# An antibody Fv against an actinomycete DUF3806 protein

The binder covers a mostly helical surface on a DUF3806 domain-containing protein from Actinomycetes, where nonpolar side chains lie beside a run of acidic ones. All structures and binding outcomes here are computed, not measured.

Target sequence: MSLPVPLTVETAAALADSVVDAARQLNGVELDFSEASLAQVDAILDEFHEIGSRATASATVAFGAYIGEVLVRNAGYRWRDTTAEERDLYGGWPMVVARDADQKVANPIGKAFKRVDNGPGEGVAFFYTVMAQS

Starting Fv: VH: QVQLVQSGSELKKPGASVKVSCKASGYTFTDHDLHWVRQAPGQGLEWMGWINVKKGIITYADDFKGRFVFSLDTSVSTAYLQISSLKAEDTAVYYCARDLGSFGILAYWGQGTLVTVSS VL: DIVMTQSPLSLPVTPGEPASISCKSSQSLLNLLLGQFFLAWYLQKPGQSPQLLIYWASYRASGVPDRFSGSGSGTDFTLKISRVEAEDVGVYYCKQSKIGNAFGQGTKLEIK

Predicted structure:
């Protein structure tokens, strides 16, 4: 899997930014890091569903970073490395977003993969709604 | 099972019009894009363009901007290709094909419709 | 526009032997976000509609036997059949979808 920008705590925001250009080029969609834009992300990830997450993995990770960055910018989360326990629980992804105020942890990259593989029942706009609540 | 069933063959004179249909089944029609492909007798495949079915956005290949019109009727899960001012060189088999997404991967094909244009 | 060039245009093969078809594009087919080459292979058997064999250079479509494989990168792509069977007769087309869509000219595979 080859990413246009690495996925690290320091580079996650830049990886999310790369999704804006990709959405414009692939789908003609302007993503603005708002909660409302996640409906557009749901639509884009739906296009990956029949192909599957293996073949679309680099794009799926990048959209996962976008979802996480929406939580960071709008809901008080920050990127951090996944703990060993969290890797076992969340399928081995190296990073999560966490909110110190209430100890919430979200796995936006894993969520993007579930949306691709399992379809609309794993909606990312709804995921944001649940994770943004206090 | 995904199926694309096209209308039957057509015999037309130069100057007439024809409308080929492509009825889809086995999937949600608005979730996948459709393409049209032409194959003249003894020749290779030629991409004519595609429709983003959900948004209704149509893209034609340069050589097919003009007399070729794509349209949809989502109430009956059917796409149409209309060719006006038919010419002898329009004689071909016309295929509809379904994309896997918006990536130009033509995973499912109709059986083809032969349009013959002769004096 | 991206021009697709196939070689050979005619490929006689003895059953049981391997076959290889080349497809070259005038520009790179790499999509940077997906990290995939937007190149597909289709087979049109005599009297039939085309069928998808390979997409994104190397992914076999559902139901396609594993004797078919695709490889390549950038502008150079190859379809291989490890052991040709009689049912493999037909015309093979590569197709790019990076910028617009365009088929190659086709390669006619036939049993000699």
């Amino acid at each position: 899997m080859s990413l246009p920008v690495p996925l690290t705590v320091e580079t996650a925001a830049a990886l999310a930014d790369s999704v804006v250009d990709a959405a414009r080029q692939l789908n003609g969609v302007e993503l603005d890091f708002s909660e409302a834009s996640l409906a557009q992300v749901d639509a884009i990830l739906d296009e990956f569903h029949e192909i599957g997450s293996r073949a679309t993995a680099s794009a799926t990770v990048a959209f996962g970073a976008y979802i996480g960055e929406v939580l960071v910018r709008n809901a008080g989360y920050r990127w951090r490395d996944t703990t060993a326990e969290e890797r076992d629980l969340y399928g081995g992804w190296p990073m999560v977003v966490a909110r110190d105020a209430d100890q919430k942890v979200a796995n936006p990259i894993g969520k993007a993969f579930k949306r691709v593989d399992n379809g609309p029942g794993e909606g990312v706009a709804f995921f944001y709604t649940v994770m943004a609540q206090s | 099972q995904v199926q694309l069933v096209q209308s039957g063959s057509e015999l037309k004179k130069p100057g007439a019009s024809v409308k080929v249909s492509c009825k889809a089944s086995g999937y949600t029609f608005t979730d996948h894009d459709l393409h049209w492909v032409r194959q003249a007798p003894g020749q290779g495949l030629e991409w004519m363009g595609w429709i983003n079915v959900k948004k209704g956005i149509i893209t034609y290949a340069d050589d097919f901007k003009g007399r070729f019109v794509f349209s949809l009727d989502t109430s009956v899960s059917t796409a149409y290709l209309q060719i006006s001012s038919l010419k002898a060189e329009d004689t071909a088999v016309y295929y509809c094909a379904r994309d896997l997404g918006s990536f130009g991967i033509l995973a499912y094909w109709g059986q083809g419709t032969l349009v013959t244009v002769s004096s | 526009d991206i021009v697709m060039t196939q070689s050979p245009l005619s490929l006689p093969v003895t059953p049981g032997e391997p076959a290889s078809i080349s497809c070259k594009s005038s520009q790179s087919l790499l999509n940077l976000l997906l990290g995939q080459f937007f190149l597909a292979w289709y087979l049109q058997k005599p009297g039939q509609s085309p069928q998808l064999l390979i997409y994104w250079a190397s992914y076999r479509a559902s139901g396609v036997p594993d004797r078919f494989s695709g490889s390549g990168s950038g502008t150079d792509f190859t379809l291989k059949i490890s052991r040709v069977e009689a049912e493999d007769v037909g015309v093979y087309y590569c197709k790019q979808s990076k910028i617009g869509n365009a088929f190659g000219q086709g390669t006619k595979l036939e049993i000699k």

Residues are numbered sequentially along each chain, without an antibody numbering scheme. Each trial alters the working design, the best so far, and is compared with it.

1. Light-chain Y59T replaces a CDR-L2 tyrosine that rests against target Ala55. The swap is predicted to reduce affinity sharply and is dropped. The variant has no reliable pose. Threonine may be too short to reach Ala55, but so modest a contact hardly explains so large a loss.

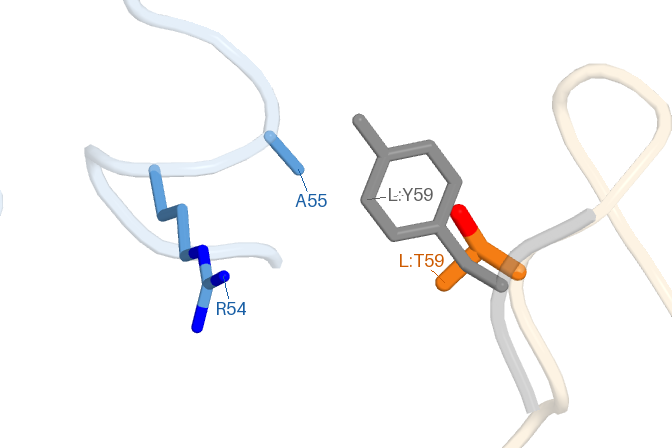
Light-chain Y59T near target Arg54 and Ala55, with the old side chain gray, the new one orange and target residues blue. Here and below, any dashes link polar atoms that lie close in one sampled model; the text follows the consensus of the predictions, so the two can differ.

2. Heavy-chain G101N adds a side chain in CDR-H3, where glycine grazes target Glu47. In the model it appears to impair binding severely, and glycine stays. The complex cannot be placed with confidence. The loop may need glycine's small size or backbone freedom to lie against the target.

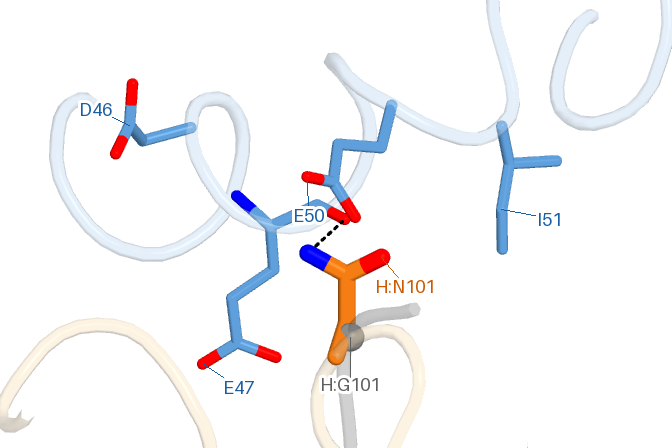
Heavy-chain G101N with target Asp46, Glu47, Glu50 and Ile51.

3. Light-chain N31Q lengthens a CDR-L1 residue that only brushes target Leu26. The swap seems favorable to predicted binding and enters the working design. Gln31 packs against Leu26, and light-chain Leu33 gains contact with target Pro4. The extra methylene probably supplies the reach to cover the leucine while keeping a polar tip.

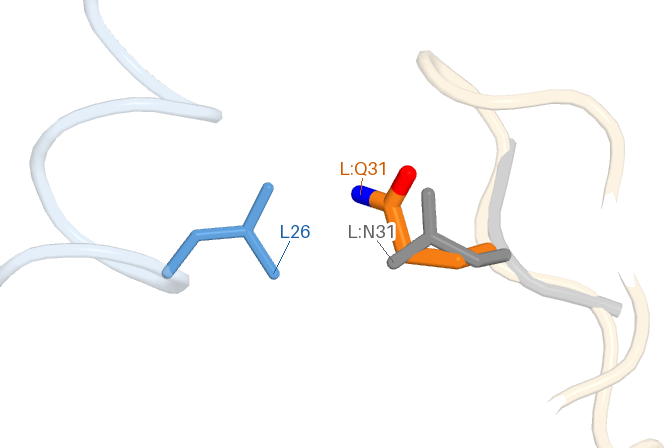
Light-chain N31Q beside target Leu26.

4. Light-chain L32E puts an acid in place of a CDR-L1 leucine with no steady target contact. This is predicted to enhance affinity and is kept. Glu32 merely skims target Pro4, while neighboring Leu33 now reaches target Phe63. The benefit may be indirect, with a solvent-friendly side chain helping the loop seat Leu33.

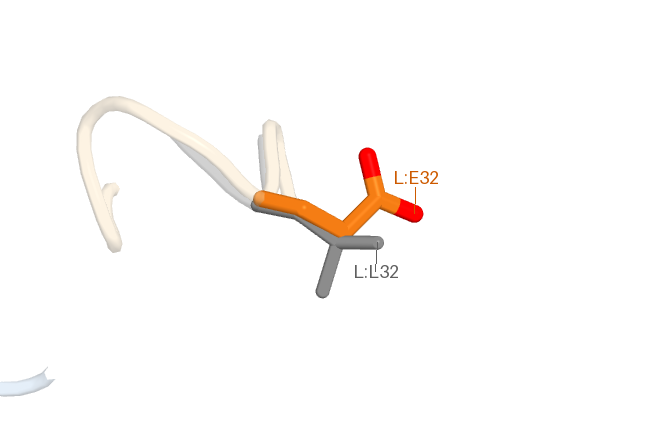
Light-chain L32E, with no target residue close enough to be drawn.

5. Light-chain L33D replaces a leucine nestled among target Pro4, Val19, Ala22, Ala59, Ala62 and Phe63, its backbone hydrogen-bonded to Ser58 and Ala59. Modeled binding suffers greatly, so leucine remains. No dependable pose emerges. Aspartate would have to shed its water in a nonpolar pocket with no compensating charge, which is the likely cost.

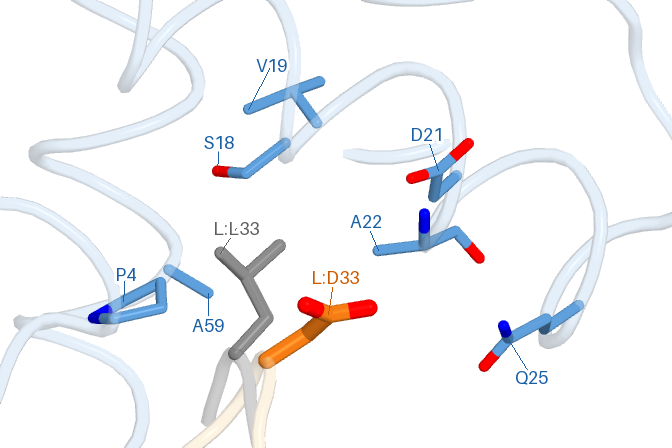
Light-chain L33D laid onto the earlier design's pose, near target Pro4, Val19, Ala22 and Ala59.

6. Light-chain L34F enlarges a CDR-L1 residue that packs against target Phe48, Thr56 and Ala59 and hydrogen-bonds through its backbone to Ser58. The prediction favors the swap, and it is carried forward. Phe34 keeps the packing and adds target Leu26, although the Ser58 bond disappears and light-chain Leu33 lets go of target Pro4. A flat ring seems to span this hydrophobic patch more fully.

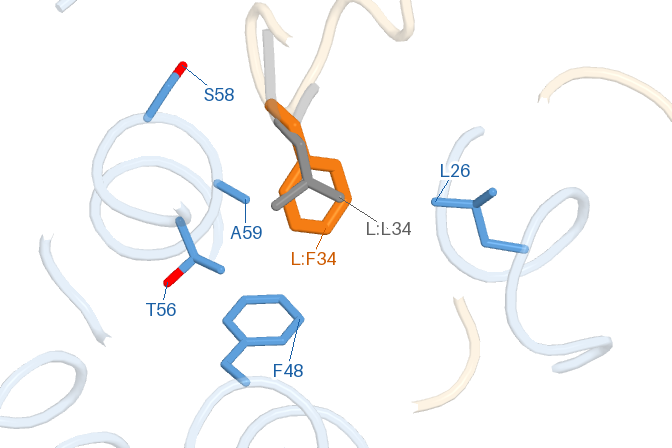
Light-chain L34F among target Leu26, Phe48, Thr56, Ser58 and Ala59.

7. Light-chain F34Y adds a hydroxyl to the ring lying against target Leu26, Phe48, Thr56 and Ala59. The change is about neutral for predicted affinity, and phenylalanine stays. Tyr34 holds all of these but Thr56. Heavy-chain Ser102 gains hydrogen bonds to target Asn27 and Glu47, and light-chain Phe38 meets Leu26. The ring is apparently what matters, and the hydroxyl brings no net benefit.

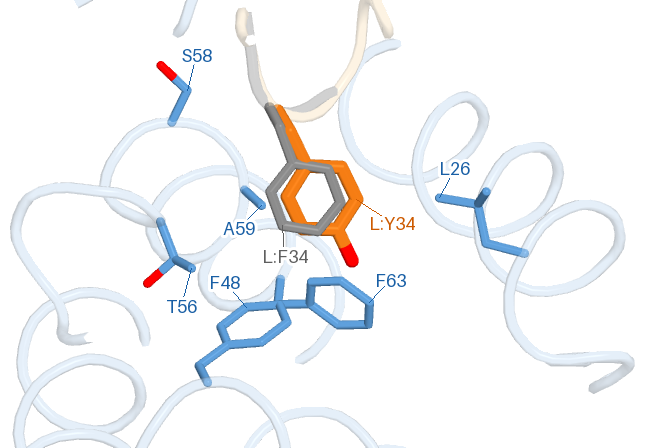
Light-chain F34Y with target Leu26, Phe48, Thr56 and Ala59.

8. Heavy-chain D33Q+G101F changes a CDR-H1 aspartate with no steady target contact and the glycine beside target Glu47. Together they appear to weaken modeled binding greatly, and neither is kept. Gln33 stays clear of the target, while Phe101 packs against target Glu47, Glu50 and Ile51. Heavy-chain Asn52 and Ser102 gain hydrogen bonds to target Asn27, and Phe103 reaches target Leu26. However, heavy-chain Arg98 loses its salt bridge to Glu50, and Leu100 loses its hold on Glu50 and Ile51. The ring may displace these neighbors, consistent with trial 2, though D33Q could share the blame.

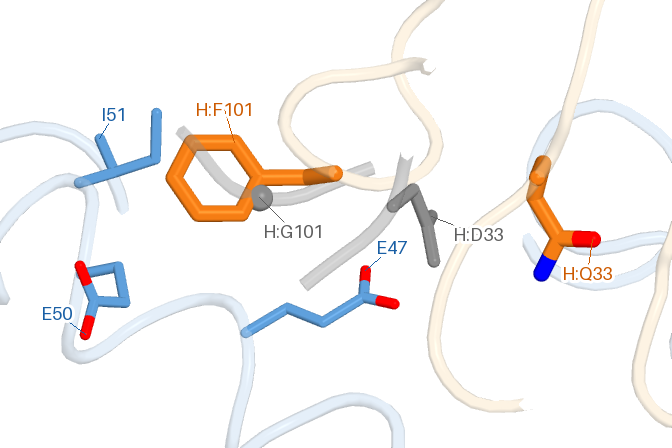
Heavy-chain D33Q+G101F with target Glu47, Glu50 and Ile51.

9. Heavy-chain A107G + light-chain K98F alters CDR-H3 and CDR-L3 residues that have no steady target contact. The pair seems favorable to computed binding, and both join the working design. Gly107 still touches nothing on the target, light-chain Phe98 grazes target Gln25, and heavy-chain Tyr108 gains a hydrogen bond to target Glu50. A small adjustment of CDR-H3 could be responsible, but neither swap can be credited alone.

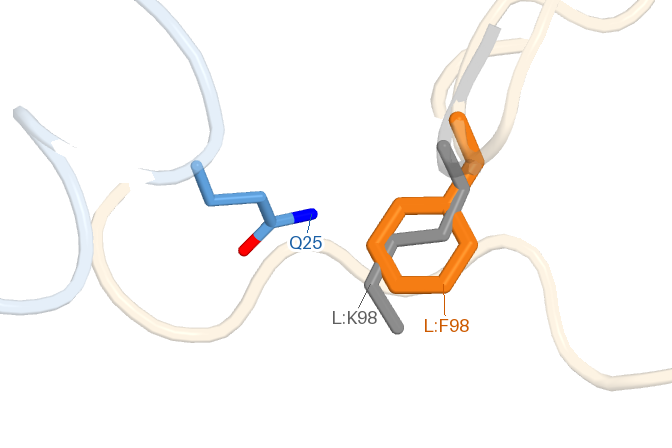
Light-chain K98F near target Gln25.

10. Light-chain Y59N returns to the tyrosine resting on target Ala55. Predicted affinity is essentially unchanged, and tyrosine is retained. Asn59 makes only glancing contact with Ala55, while heavy-chain Phe103 and Ile105 gain packing on target Glu47 and Ile51, respectively. The ring looks dispensable in this design, so its loss is probably not the whole story of trial 1.

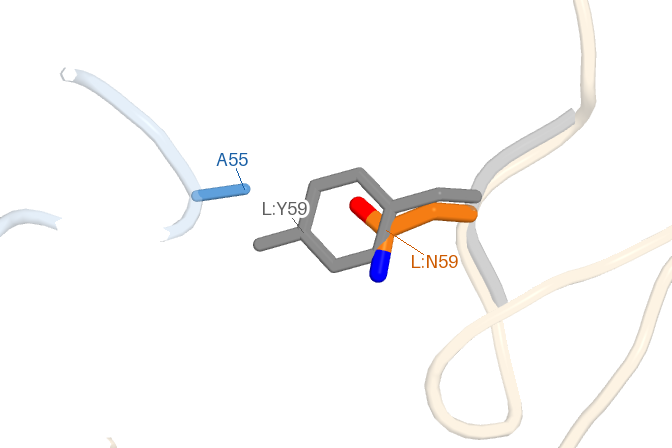
Light-chain Y59N beside target Ala55.

11. Light-chain E32D shortens the glutamate that lightly touches target Ser2 and Pro4. In the model this appears to damage binding badly, and glutamate stays. The variant yields no trustworthy pose, and such faint contacts do not explain why. Negative charge alone is evidently insufficient. Aspartate, with its carboxylate closer to the backbone, may disturb the loop that presents light-chain Leu33 and Phe34.

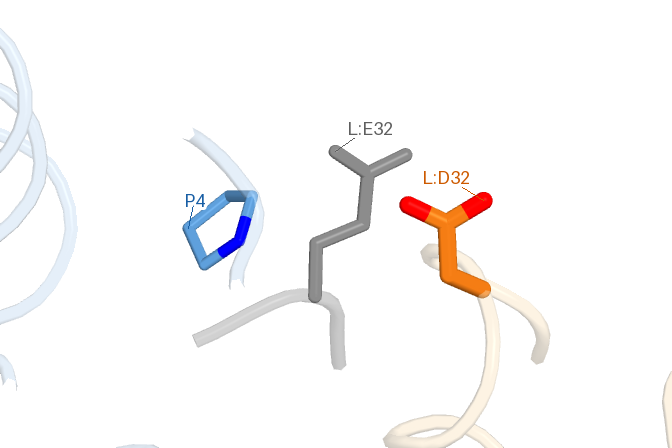
Light-chain E32D laid onto the earlier design's pose, near target Pro4.

12. Light-chain W56F shrinks a CDR-L2 ring that covers target Ile51, Ala55 and Thr56. The swap seems inconsequential for predicted binding and is not adopted. Phe56 keeps Ile51 and Ala55 but loses Thr56, and heavy-chain Asp31 comes near the like charge of target Asp46. The smaller aromatic probably covers the important part of this patch.

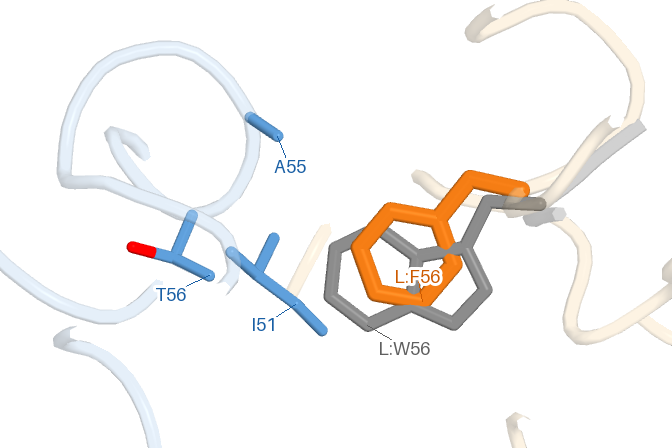
Light-chain W56F with target Ile51, Ala55 and Thr56.

13. Heavy-chain L100I moves the branch point of a CDR-H3 side chain lying against target Glu50 and Ile51. The variant is computed to be roughly affinity-neutral, so leucine remains. Ile100 packs against the same residues, suggesting that this spot accepts either shape of aliphatic side chain.

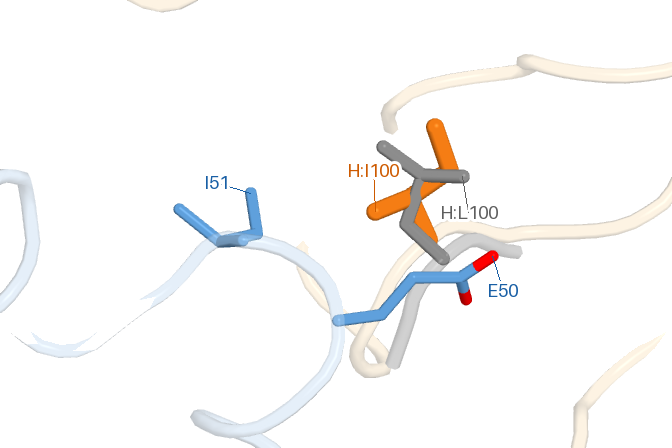
Heavy-chain L100I beside target Glu50 and Ile51.

14. Light-chain F34I exchanges the ring spanning target Leu26, Phe48, Thr56 and Ala59 for a β-branched side chain. Modeled binding appears much poorer, and the swap is discarded. Ile34 retains only Leu26, and light-chain Leu33 loses target Ser18 and Phe63, although heavy-chain Phe103 gains target Glu47. Leucine, phenylalanine and tyrosine all reach Phe48 and Ala59 from here, so branching next to the backbone probably spoils both the reach and the seating of the loop.

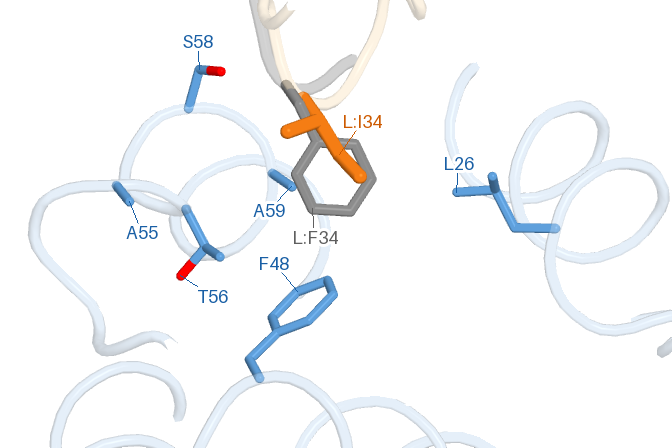
Light-chain F34I among target Leu26, Phe48, Thr56 and Ala59.

15. Heavy-chain K55R + light-chain Y59T changes a CDR-H2 lysine that brushes target Asn27, Gly28 and Val29, along with the tyrosine on target Ala55. The pair seems to make little difference to predicted binding and is not kept. Arg55 packs on Val29 and forms a salt bridge with target Glu47, and heavy-chain Lys54 meets target Ala43. Against this, Thr59 has no steady contact, heavy-chain Leu100 and Tyr108 lose target Glu50, and light-chain Gln36 loses its hydrogen bond to the Ala55 backbone. Heavy-chain Asp31 and Asp33 also approach target Asp46 and Glu47, respectively. Gains and losses may cancel. Whether arginine or the earlier swaps make Thr59 more tolerable than in trial 1 is unresolved.

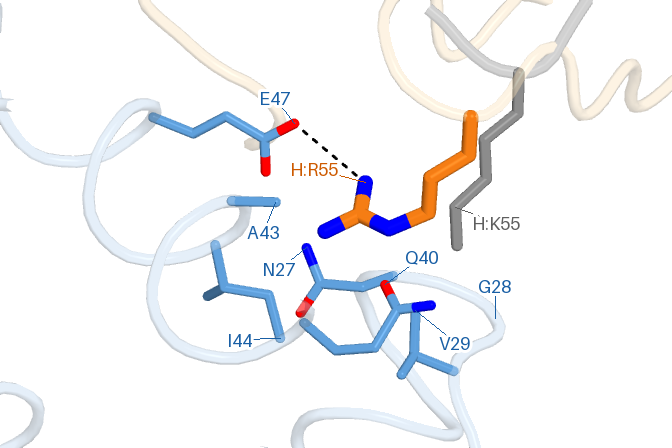
Heavy-chain K55R near target Asn27, Gly28, Val29 and Glu47.

The best design overall carries light-chain N31Q+L32E+L34F+K98F and heavy-chain A107G. It is predicted to bind far better than the starting Fv, with a confidently modeled interface.

Final Fv: VH: QVQLVQSGSELKKPGASVKVSCKASGYTFTDHDLHWVRQAPGQGLEWMGWINVKKGIITYADDFKGRFVFSLDTSVSTAYLQISSLKAEDTAVYYCARDLGSFGILGYWGQGTLVTVSS VL: DIVMTQSPLSLPVTPGEPASISCKSSQSLLQELFGQFFLAWYLQKPGQSPQLLIYWASYRASGVPDRFSGSGSGTDFTLKISRVEAEDVGVYYCKQSFIGNAFGQGTKLEIK

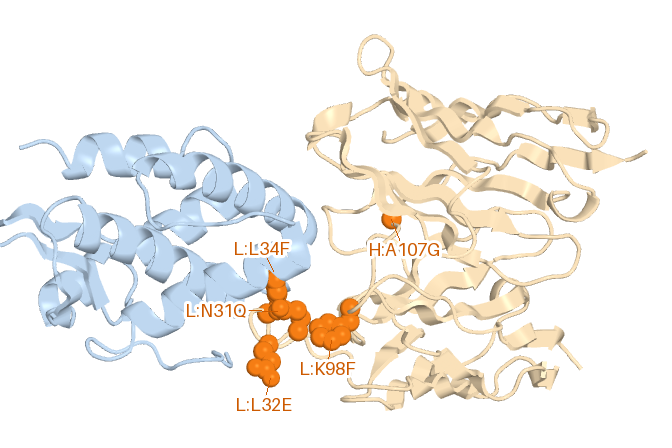
The final complex, with the target pale blue, the binder pale orange and side chains that differ from the start as orange spheres.

The predictions favor a hydrophobic anchor from light-chain CDR-L1: Leu33 in the pocket around target Val19, Ala22, Ala62 and Phe63, and an aromatic ring at position 34 across target Leu26, Phe48, Thr56 and Ala59. Beside these they prefer glutamine at 31 and glutamate at 32. Target Ile51 takes nonpolar cover from light-chain Tyr55 and position 56 (tryptophan or phenylalanine), and from heavy-chain Phe103 and position 100 (leucine or isoleucine).

The acidic stretch is met by heavy-chain cations and hydrogen-bond donors: Lys54 at target Asp46, Ser102 at Glu47, and Arg98 and Tyr108 at Glu50. These pairings are seen in the model but not tested singly. Heavy-chain Gly107 and light-chain Phe98 are supported only as a pair.

The predictions disfavor aspartate at light-chain 32 or 33, isoleucine at light-chain 34 and, probably, added bulk at heavy-chain Gly101. Tyrosine is the safest choice at light-chain 59, where the cost of a smaller residue appears to depend on the rest of the design.